Side-chain choices for an antibody Fv against a DUF3775 protein

The surface covered by this antibody Fv, on a DUF3775 domain-containing protein from Chromatiaceae, was made of helices and adjoining loops. It was rich in aspartate and glutamate, with arginines and patches of aromatic and aliphatic side chains among them. All structures and outcomes described here were computed, and none was measured.

Target sequence: MLHIRLEALCFIIAKAREFQAKEGVVIPESPENPSDDWAMQVLADHGNDYSVREIQDTLAEFNGRQRAELIALMWLGRGDYDIEEWEVAVDDALGDLSVRAAEYLLAHPMVSDYLEEGLIAHGYYCNE

Starting Fv: VH: EVTLKESGPALVKPTQTLTLTCTFSGFSLSTEGVTLGWIRQPPGKALEWLANIHRKGYTSYNPSLKNRLTISKDTSKNQVVLTMTNMDPVDTATYYCARLRGRILAVWGQGTMVTVSS VL: DIQMTQSPSSLSASVGDRVTITCLASEDIIFELAWYQQKPGKAPKLLIYAADSLESGVPSRFSGSGSGTDYTLTISSLQPEDFATYYCQQVDRRPYTFGGGTKVEIK

Here is the predicted structure of the unmutated complex.
């Protein structure tokens, strides 16, 4: 089912939430200017942030399947897939996105909420 | 090297059912097969995604066409089949199959032109 | 559905010109964008995936950039074989929609 330990998932969720709370991430309304890339700059601008570094270090220990599962978990929580489509979501995330998983995930302002909802869909909960 | 070839009728009458086949070869990945998608392009117009079939058999469809499309596969023949019911002249297009890498249409067939007219 | 608005719809350019094509998504699609090249009578060919990643075998004069809703394909020095129609596609949420295309013609 999930190939990531629950404690590692809950750690990532907690650190992503800490990061989101500190930075006040803002989604641009409908920019016509390519240089207004708020979501793309989060990782580059905050590479020294302790929460970001802890997430990066954790993901560095993951294999390709585990990184793909983490991305698929966000997609599941975002409502892109039903739980029955889990293996499709994981396959869709394998490869190029899984290589840059930290950059991709942290560009999403709601990532901690999406990951938590995806985890709940699998029947797991953090802090219990 | 993966190659893809679409086949089916060049001419279909309105209300008939279109059946298109995508045959693939030169691909030796897992025994679960490949993930394929169907895309169409009306003459001189933009591309439109139709359906995907995942290597494990899960399907997804463009919601605007969901009641008209069925995608299936025949692994014994290395084929994926698209069926589209109740054809109309506005469905005249070149139909492509493509192999997916994730959500990306990485390798495309040459396409097959389907004209819908009486 | 996420609408993809591509601009310009056509442009005329000379060999050696720098060409920029823009694709605007109606919703935030964060990197989930591909660019395809299509020559007359041929199937599309993948150029760029994940907004800025160059597909293997594609010349380095092609590049992608952007984020959120605003994405750009750039050809740094147009070559004779680059006269084609270019399409973006969002792959963030089904249905995976395409832009209307940009035809690049010889001036």
């Amino acid at each position: 089912m999930l190939h990531i330990r629950l404690e590692a998932l809950c750690f990532i969720i907690a650190k992503a939430r800490e990061f989101q709370a500190k930075e006040g991430v803002v989604i641009p309304e409908s920019p016509e200017n390519p240089s207004d890339d708020w979501a793309m700059q989060v990782l580059a601008d905050h590479g020294n942030d302790y929460s970001v570094r802890e997430i990066q270090d954790t993901l560095a220990e993951f294999n390709g399947r585990q990184r793909a599962e983490l991305i698929a978990l966000m997609w599941l929580g975002r409502g892109d897939y039903d739980i029955e489509e889990w293996e499709v979501a994981v396959d869709d995330a394998l490869g190029d996105l899984s290589v840059r998983a930290a950059e991709y995930l942290l560009a999403h302002p709601m990532v901690s909420d999406y990951l938590e909802e995806g985890l709940i869909a699998h029947g797991y909960y953090c802090n219990e | 090297e993966v190659t893809l070839k679409e086949s089916g009728p060049a001419l279909v009458k309105p209300t008939q059912t279109l059946t298109l086949t995508c045959t693939f070869s030169g691909f030796s990945l897992s025994t679960e097969g490949v993930t394929l998608g169907w895309i169409r392009q009306p003459p001189g117009k933009a591309l439109e995604w139709l359906a995907n079939i995942h290597r494990k058999g899960y399907t997804s469809y463009n919601p605007s066409l969901k009641n008209r499309l069925t995608i299936s596969k025949d692994t014994s023949k290395n084929q994926v089949v698209l069926t589209m019911t109740n054809m109309d002249p506005v469905d005249t297009a070149t139909y492509y199959c493509a192999r997916l890498r994730g959500r990306i249409l990485a390798v495309w067939g040459q396409g097959t032109m389907v004209t819908v007219s009486s | 559905d996420i609408q993809m608005t591509q601009s310009p719809s056509s442009l005329s350019a000379s060999v050696g010109d720098r060409v920029t094509i823009t694709c605007l998504a109606s919703e935030d699609i964060i990197f989930e964008l591909a660019w395809y090249q299509q020559k007359p009578g041929k199937a599309p060919k993948l150029l760029i995936y994940a907004a800025d990643s160059l597909e293997s075998g594609v010349p380095s004069r092609f590049s992608g950039s952007g984020s959120g809703t605003d994405y750009t394909l750039t050809i740094s020095s147009l070559q004779p074989e680059d006269f084609a129609t270019y399409y973006c596609q969002q792959v963030d949420r089904r249905p995976y929609t395409f832009g209307g295309g940009t035809k690049v013609e010889i001036k």

Residues are numbered sequentially along each chain, not by an antibody scheme. Binder residues are marked VH or VL, and each variant was compared with the current lead, the best design up to that point.

The first variant was VH His54→Tyr, in CDR-H2. The histidine lay against target Val88 and Asp91 and formed a hydrogen bond with the aspartate. The variant ranked far lower than the starting design and was set aside. No reliable binding pose emerged, so the cause was uncertain, but the longer tyrosine may not have fitted where the compact imidazole met the helix.

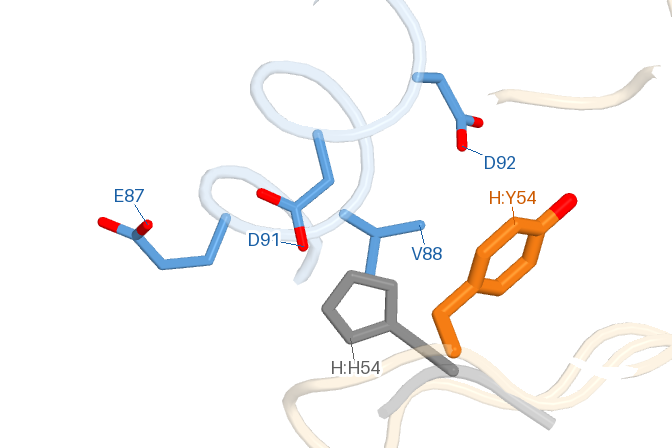
VH His54→Tyr laid onto the earlier pose near target Glu87, Val88, Asp91 and Asp92, with the old side chain gray, the new one orange and target residues blue. Each close-up shows one of several predicted models, with close polar atoms joined by dashes; some don't hold up in repeat predictions, and the text doesn't count them.

In the same loop, VH Tyr58→Phe removed the hydroxyl from a ring that rested on target Val88. This substitution was predicted to boost binding and gave a new lead. The phenylalanine kept the Val88 contact and also lay against target Glu84 and Glu85. The ring may have settled more closely without a polar tip to accommodate.

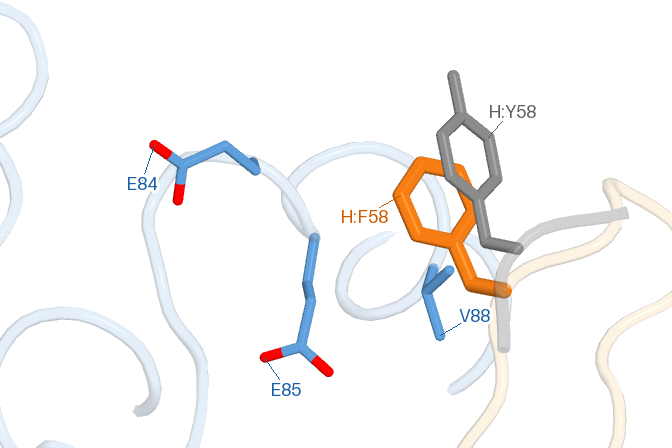
VH Tyr58→Phe beside target Glu84, Glu85 and Val88.

VL Ala50→Gln lengthened a CDR-L2 residue whose backbone formed a hydrogen bond with target Arg100. It underperformed badly in silico, and alanine stayed. The variant could not be placed on the target with confidence. A backbone hydrogen bond requires a close approach, which may have left little room for more than a methyl group.

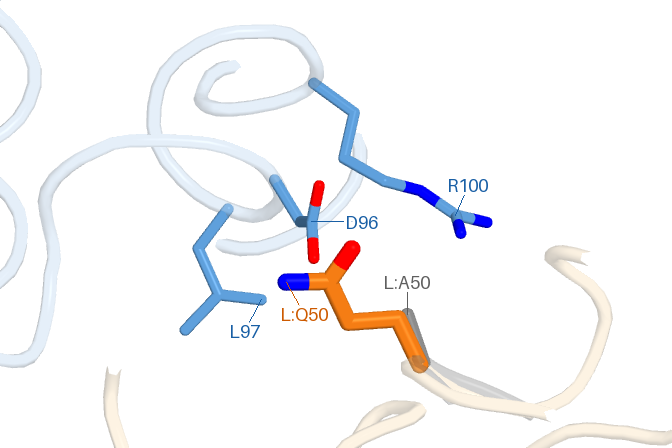
VL Ala50→Gln laid onto the earlier pose, with target Asp96, Leu97 and Arg100.

Next door in the framework, VL Tyr49→Phe altered a ring that leaned on target Asp96. The ranking was essentially unchanged, so the current lead kept its tyrosine. Phenylalanine made the same contact, suggesting that this hydroxyl neither contributed nor cost much.

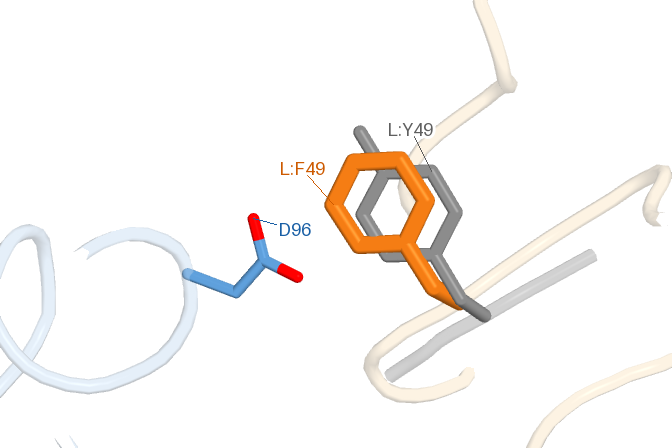
VL Tyr49→Phe next to target Asp96.

VL Glu32→Met replaced a CDR-L1 carboxylate that touched target Tyr104 and was hydrogen-bonded to it. This variant ranked higher and was carried forward. Methionine nestled against target Leu97 and Tyr104, the pose shifted, and VL Arg93 gained a salt bridge to target Asp80. A flexible nonpolar chain plausibly suited this hydrophobic patch better than a charge, which is costly to remove from water, although the shift may also have contributed.

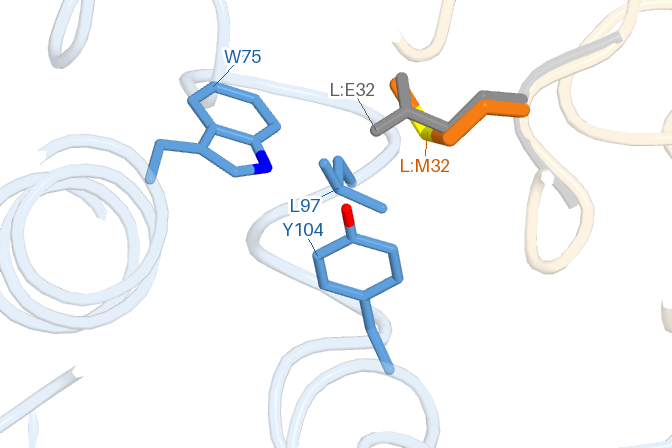
VL Glu32→Met with target Trp75, Leu97 and Tyr104, the old binder laid onto the new pose.

In CDR-L3, VL Asp92→Glu added a methylene to a residue that formed a salt bridge with target Arg78. It outperformed the current lead in silico and took its place. The glutamate retained the bridge, added a backbone hydrogen bond to Arg78, and formed hydrogen bonds with target Tyr104 and His108 while lying against the tyrosine. The extra reach apparently let the same charge serve more partners.

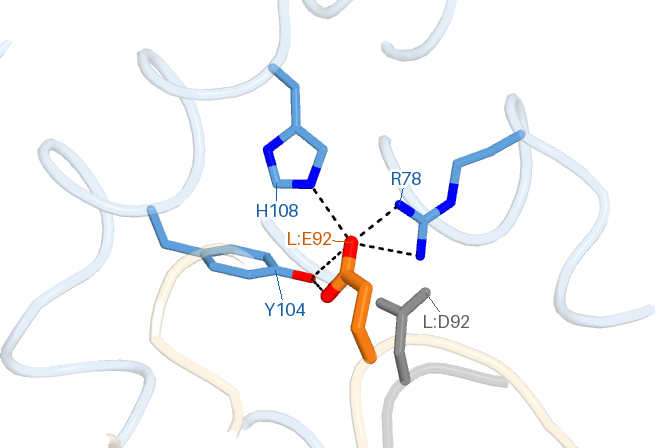
VL Asp92→Glu among target Arg78, Tyr104 and His108.

VH Arg103→Gln shortened and neutralized a CDR-H3 side chain. The arginine lay against target Trp75 and Asp92 and was hydrogen-bonded to Tyr81, but also sat near the positive charge of target Arg78. The substitution was predicted to diminish binding and was dropped. Glutamine only grazed Trp75, Tyr81 and Asp92. Arginine's length and flat, charged tip, well suited to aromatic and acidic neighbors, seemed to outweigh any repulsion.

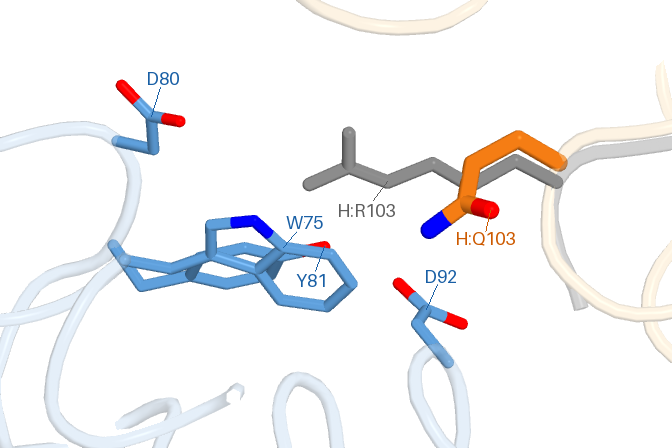
VH Arg103→Gln with target Trp75, Asp80, Tyr81 and Asp92.

Also in CDR-H3, VH Arg101→His changed a salt-bridge partner of target Asp96. The variant ranked about level with the current lead and was not adopted. Histidine merely brushed target Gly95 and Asp96. Elsewhere, VH Glu32 gained a salt bridge to target Arg65 while nearing the like charge of target Asp91, and the VH Gly33 backbone formed a hydrogen bond with that aspartate. These adjustments may have offset the lost bridge.

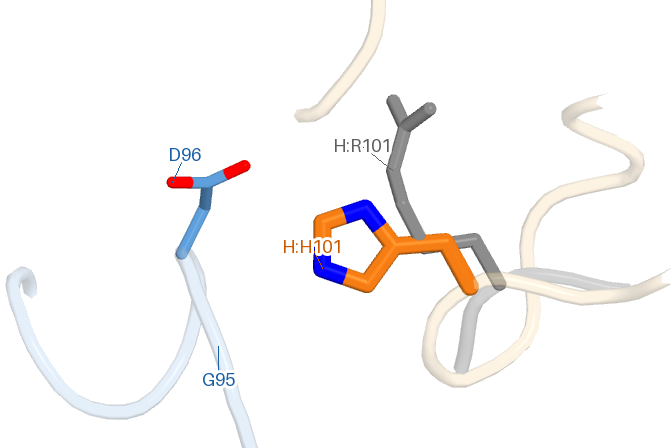
VH Arg101→His near target Gly95 and Asp96.

VL Met32→Trp put a large aromatic group where methionine contacted target Leu97 and Tyr104. Predicted binding fell sharply, and methionine was retained. With no trustworthy pose, the new contacts were unknown. Taken together, glutamate, methionine and tryptophan suggested a site that favored nonpolar character only within limits of size and flexibility.

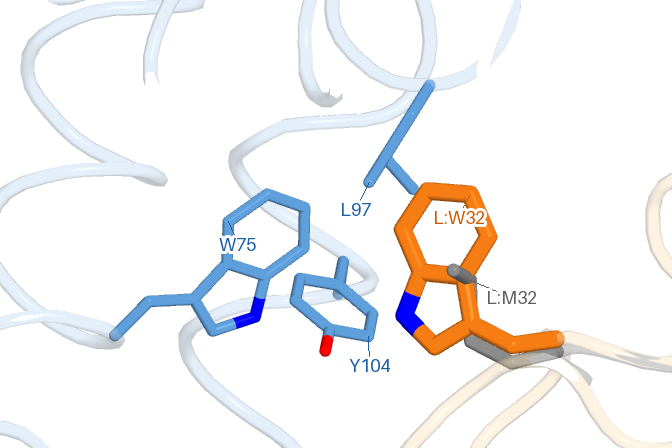
VL Met32→Trp laid onto the earlier pose, with target Trp75, Leu97 and Tyr104.

VL Arg93→Gln removed a CDR-L3 charge with mixed surroundings: the arginine formed a salt bridge with target Asp80 but lay against the similarly charged target Arg78. The variant ranked lower and was discarded. Glutamine made no lasting contact with the target, so the bridge and packing had probably been worth more than relief from repulsion.

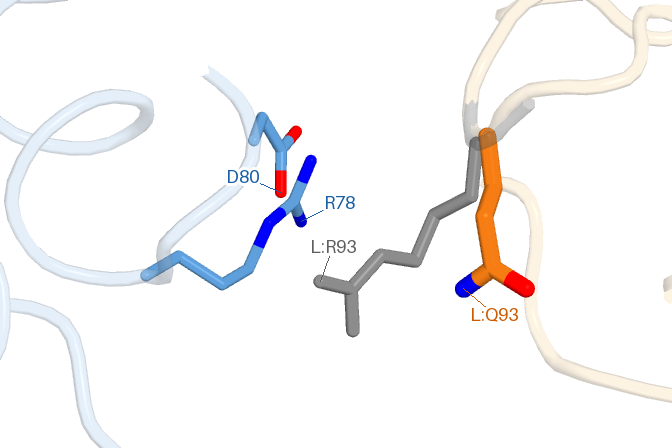
VL Arg93→Gln beside target Arg78 and Asp80.

VH Gly102→Lys added a positive side chain at a CDR-H3 position that only skimmed target Asp92. It underperformed in silico, and glycine remained. The lysine formed a hydrogen bond with the backbone of target Asp91 and touched Asp92 and Leu94, so the contacts did not explain the loss. The loop may have depended on glycine's backbone freedom.

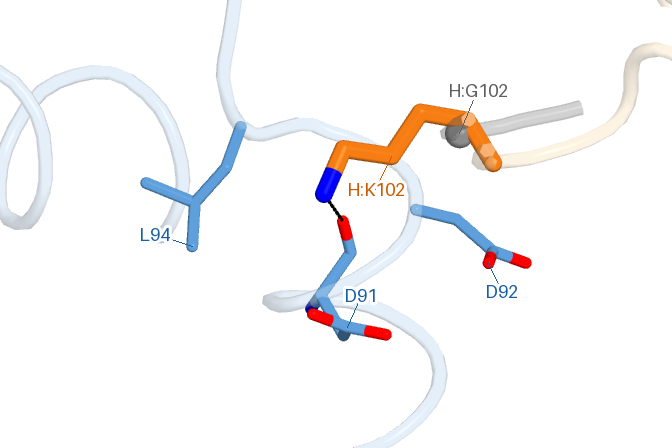
VH Gly102→Lys with target Asp91, Asp92 and Leu94.

VL Glu92→Phe placed an aromatic ring where glutamate paired with target Arg78, lay against Tyr104, and formed hydrogen bonds with both and with His108. The variant ranked far lower, so glutamate stayed. No dependable pose was found. Unlike aspartate and glutamate, phenylalanine could not form the salt bridge, and its bulk may also have crowded the site.

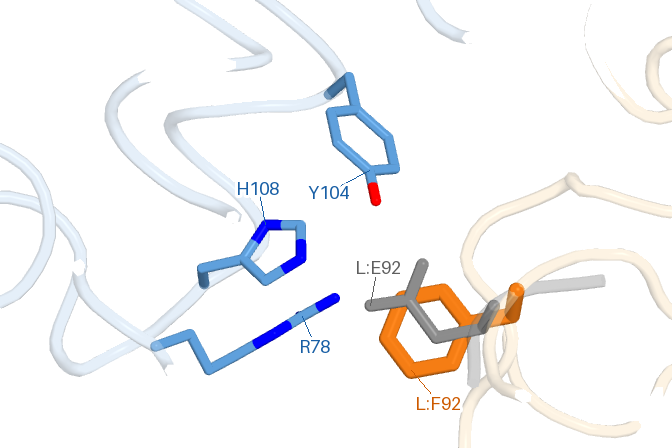
VL Glu92→Phe with target Arg78, Tyr104 and His108.

In CDR-H1, VH Thr31→Asp introduced a negative charge where threonine had no persistent target contact. The variant ranked higher and became the current lead. Aspartate made no stable contact either, but VH Arg55 gained a salt bridge to target Glu87. An indirect effect on the neighboring loop was possible, though the contacts at the substituted position offered no explanation.

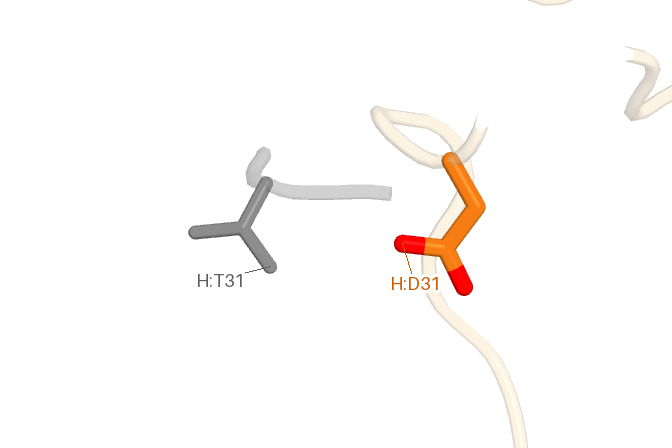
VH Thr31→Asp, the old binder laid onto the new pose, with no target residue near enough to be drawn.

VL Arg94→Lys exchanged one positive side chain for another in CDR-L3, where arginine lightly brushed target Asp80, Tyr81, Glu85, Val88 and Asp92. Predicted binding was about the same, and arginine was kept. Lysine held no consistent contact, suggesting that those glancing touches had mattered little.

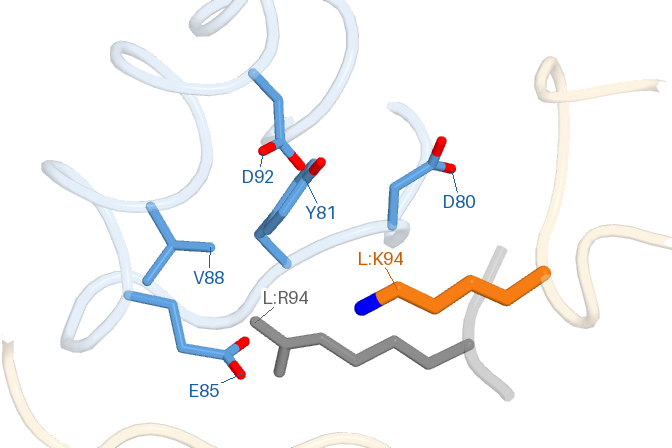
VL Arg94→Lys near target Asp80, Tyr81, Glu85, Val88 and Asp92.

The best design overall carried VH Thr31→Asp, VH Tyr58→Phe, VL Glu32→Met and VL Asp92→Glu. It ranked far higher than the starting Fv, and its interface was predicted with confidence.

Final Fv: VH: EVTLKESGPALVKPTQTLTLTCTFSGFSLSDEGVTLGWIRQPPGKALEWLANIHRKGFTSYNPSLKNRLTISKDTSKNQVVLTMTNMDPVDTATYYCARLRGRILAVWGQGTMVTVSS VL: DIQMTQSPSSLSASVGDRVTITCLASEDIIFMLAWYQQKPGKAPKLLIYAADSLESGVPSRFSGSGSGTDYTLTISSLQPEDFATYYCQQVERRPYTFGGGTKVEIK

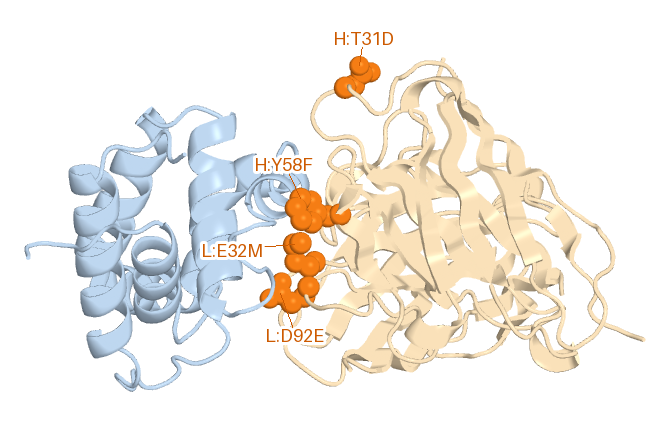
The whole final complex, with the target pale blue, the binder pale orange and the side chains that differ from the start as orange spheres.

Against this target, the predictions favored a flexible nonpolar side chain at VL position 32 for target Leu97 and Tyr104, and an acid at VL position 92 long enough to reach target Arg78, Tyr104 and His108. They preferred a plain aromatic ring at VH position 58, over target Glu84, Glu85 and Val88, and a compact hydrogen-bonding histidine at VH position 54, beside target Asp91. Arginine was favored over glutamine at VH position 103, among target Trp75, Tyr81 and Asp92, and at VL position 93, facing target Asp80. Aspartate was preferred at VH position 31, perhaps indirectly, while VL positions 49 and 94 and VH position 101 tolerated the substitutions tried. The predictions argued against lysine at VH position 102 and, most strongly, against the bulkier replacements at VH position 54 and VL positions 32, 50 and 92: tyrosine, tryptophan, glutamine and phenylalanine, respectively.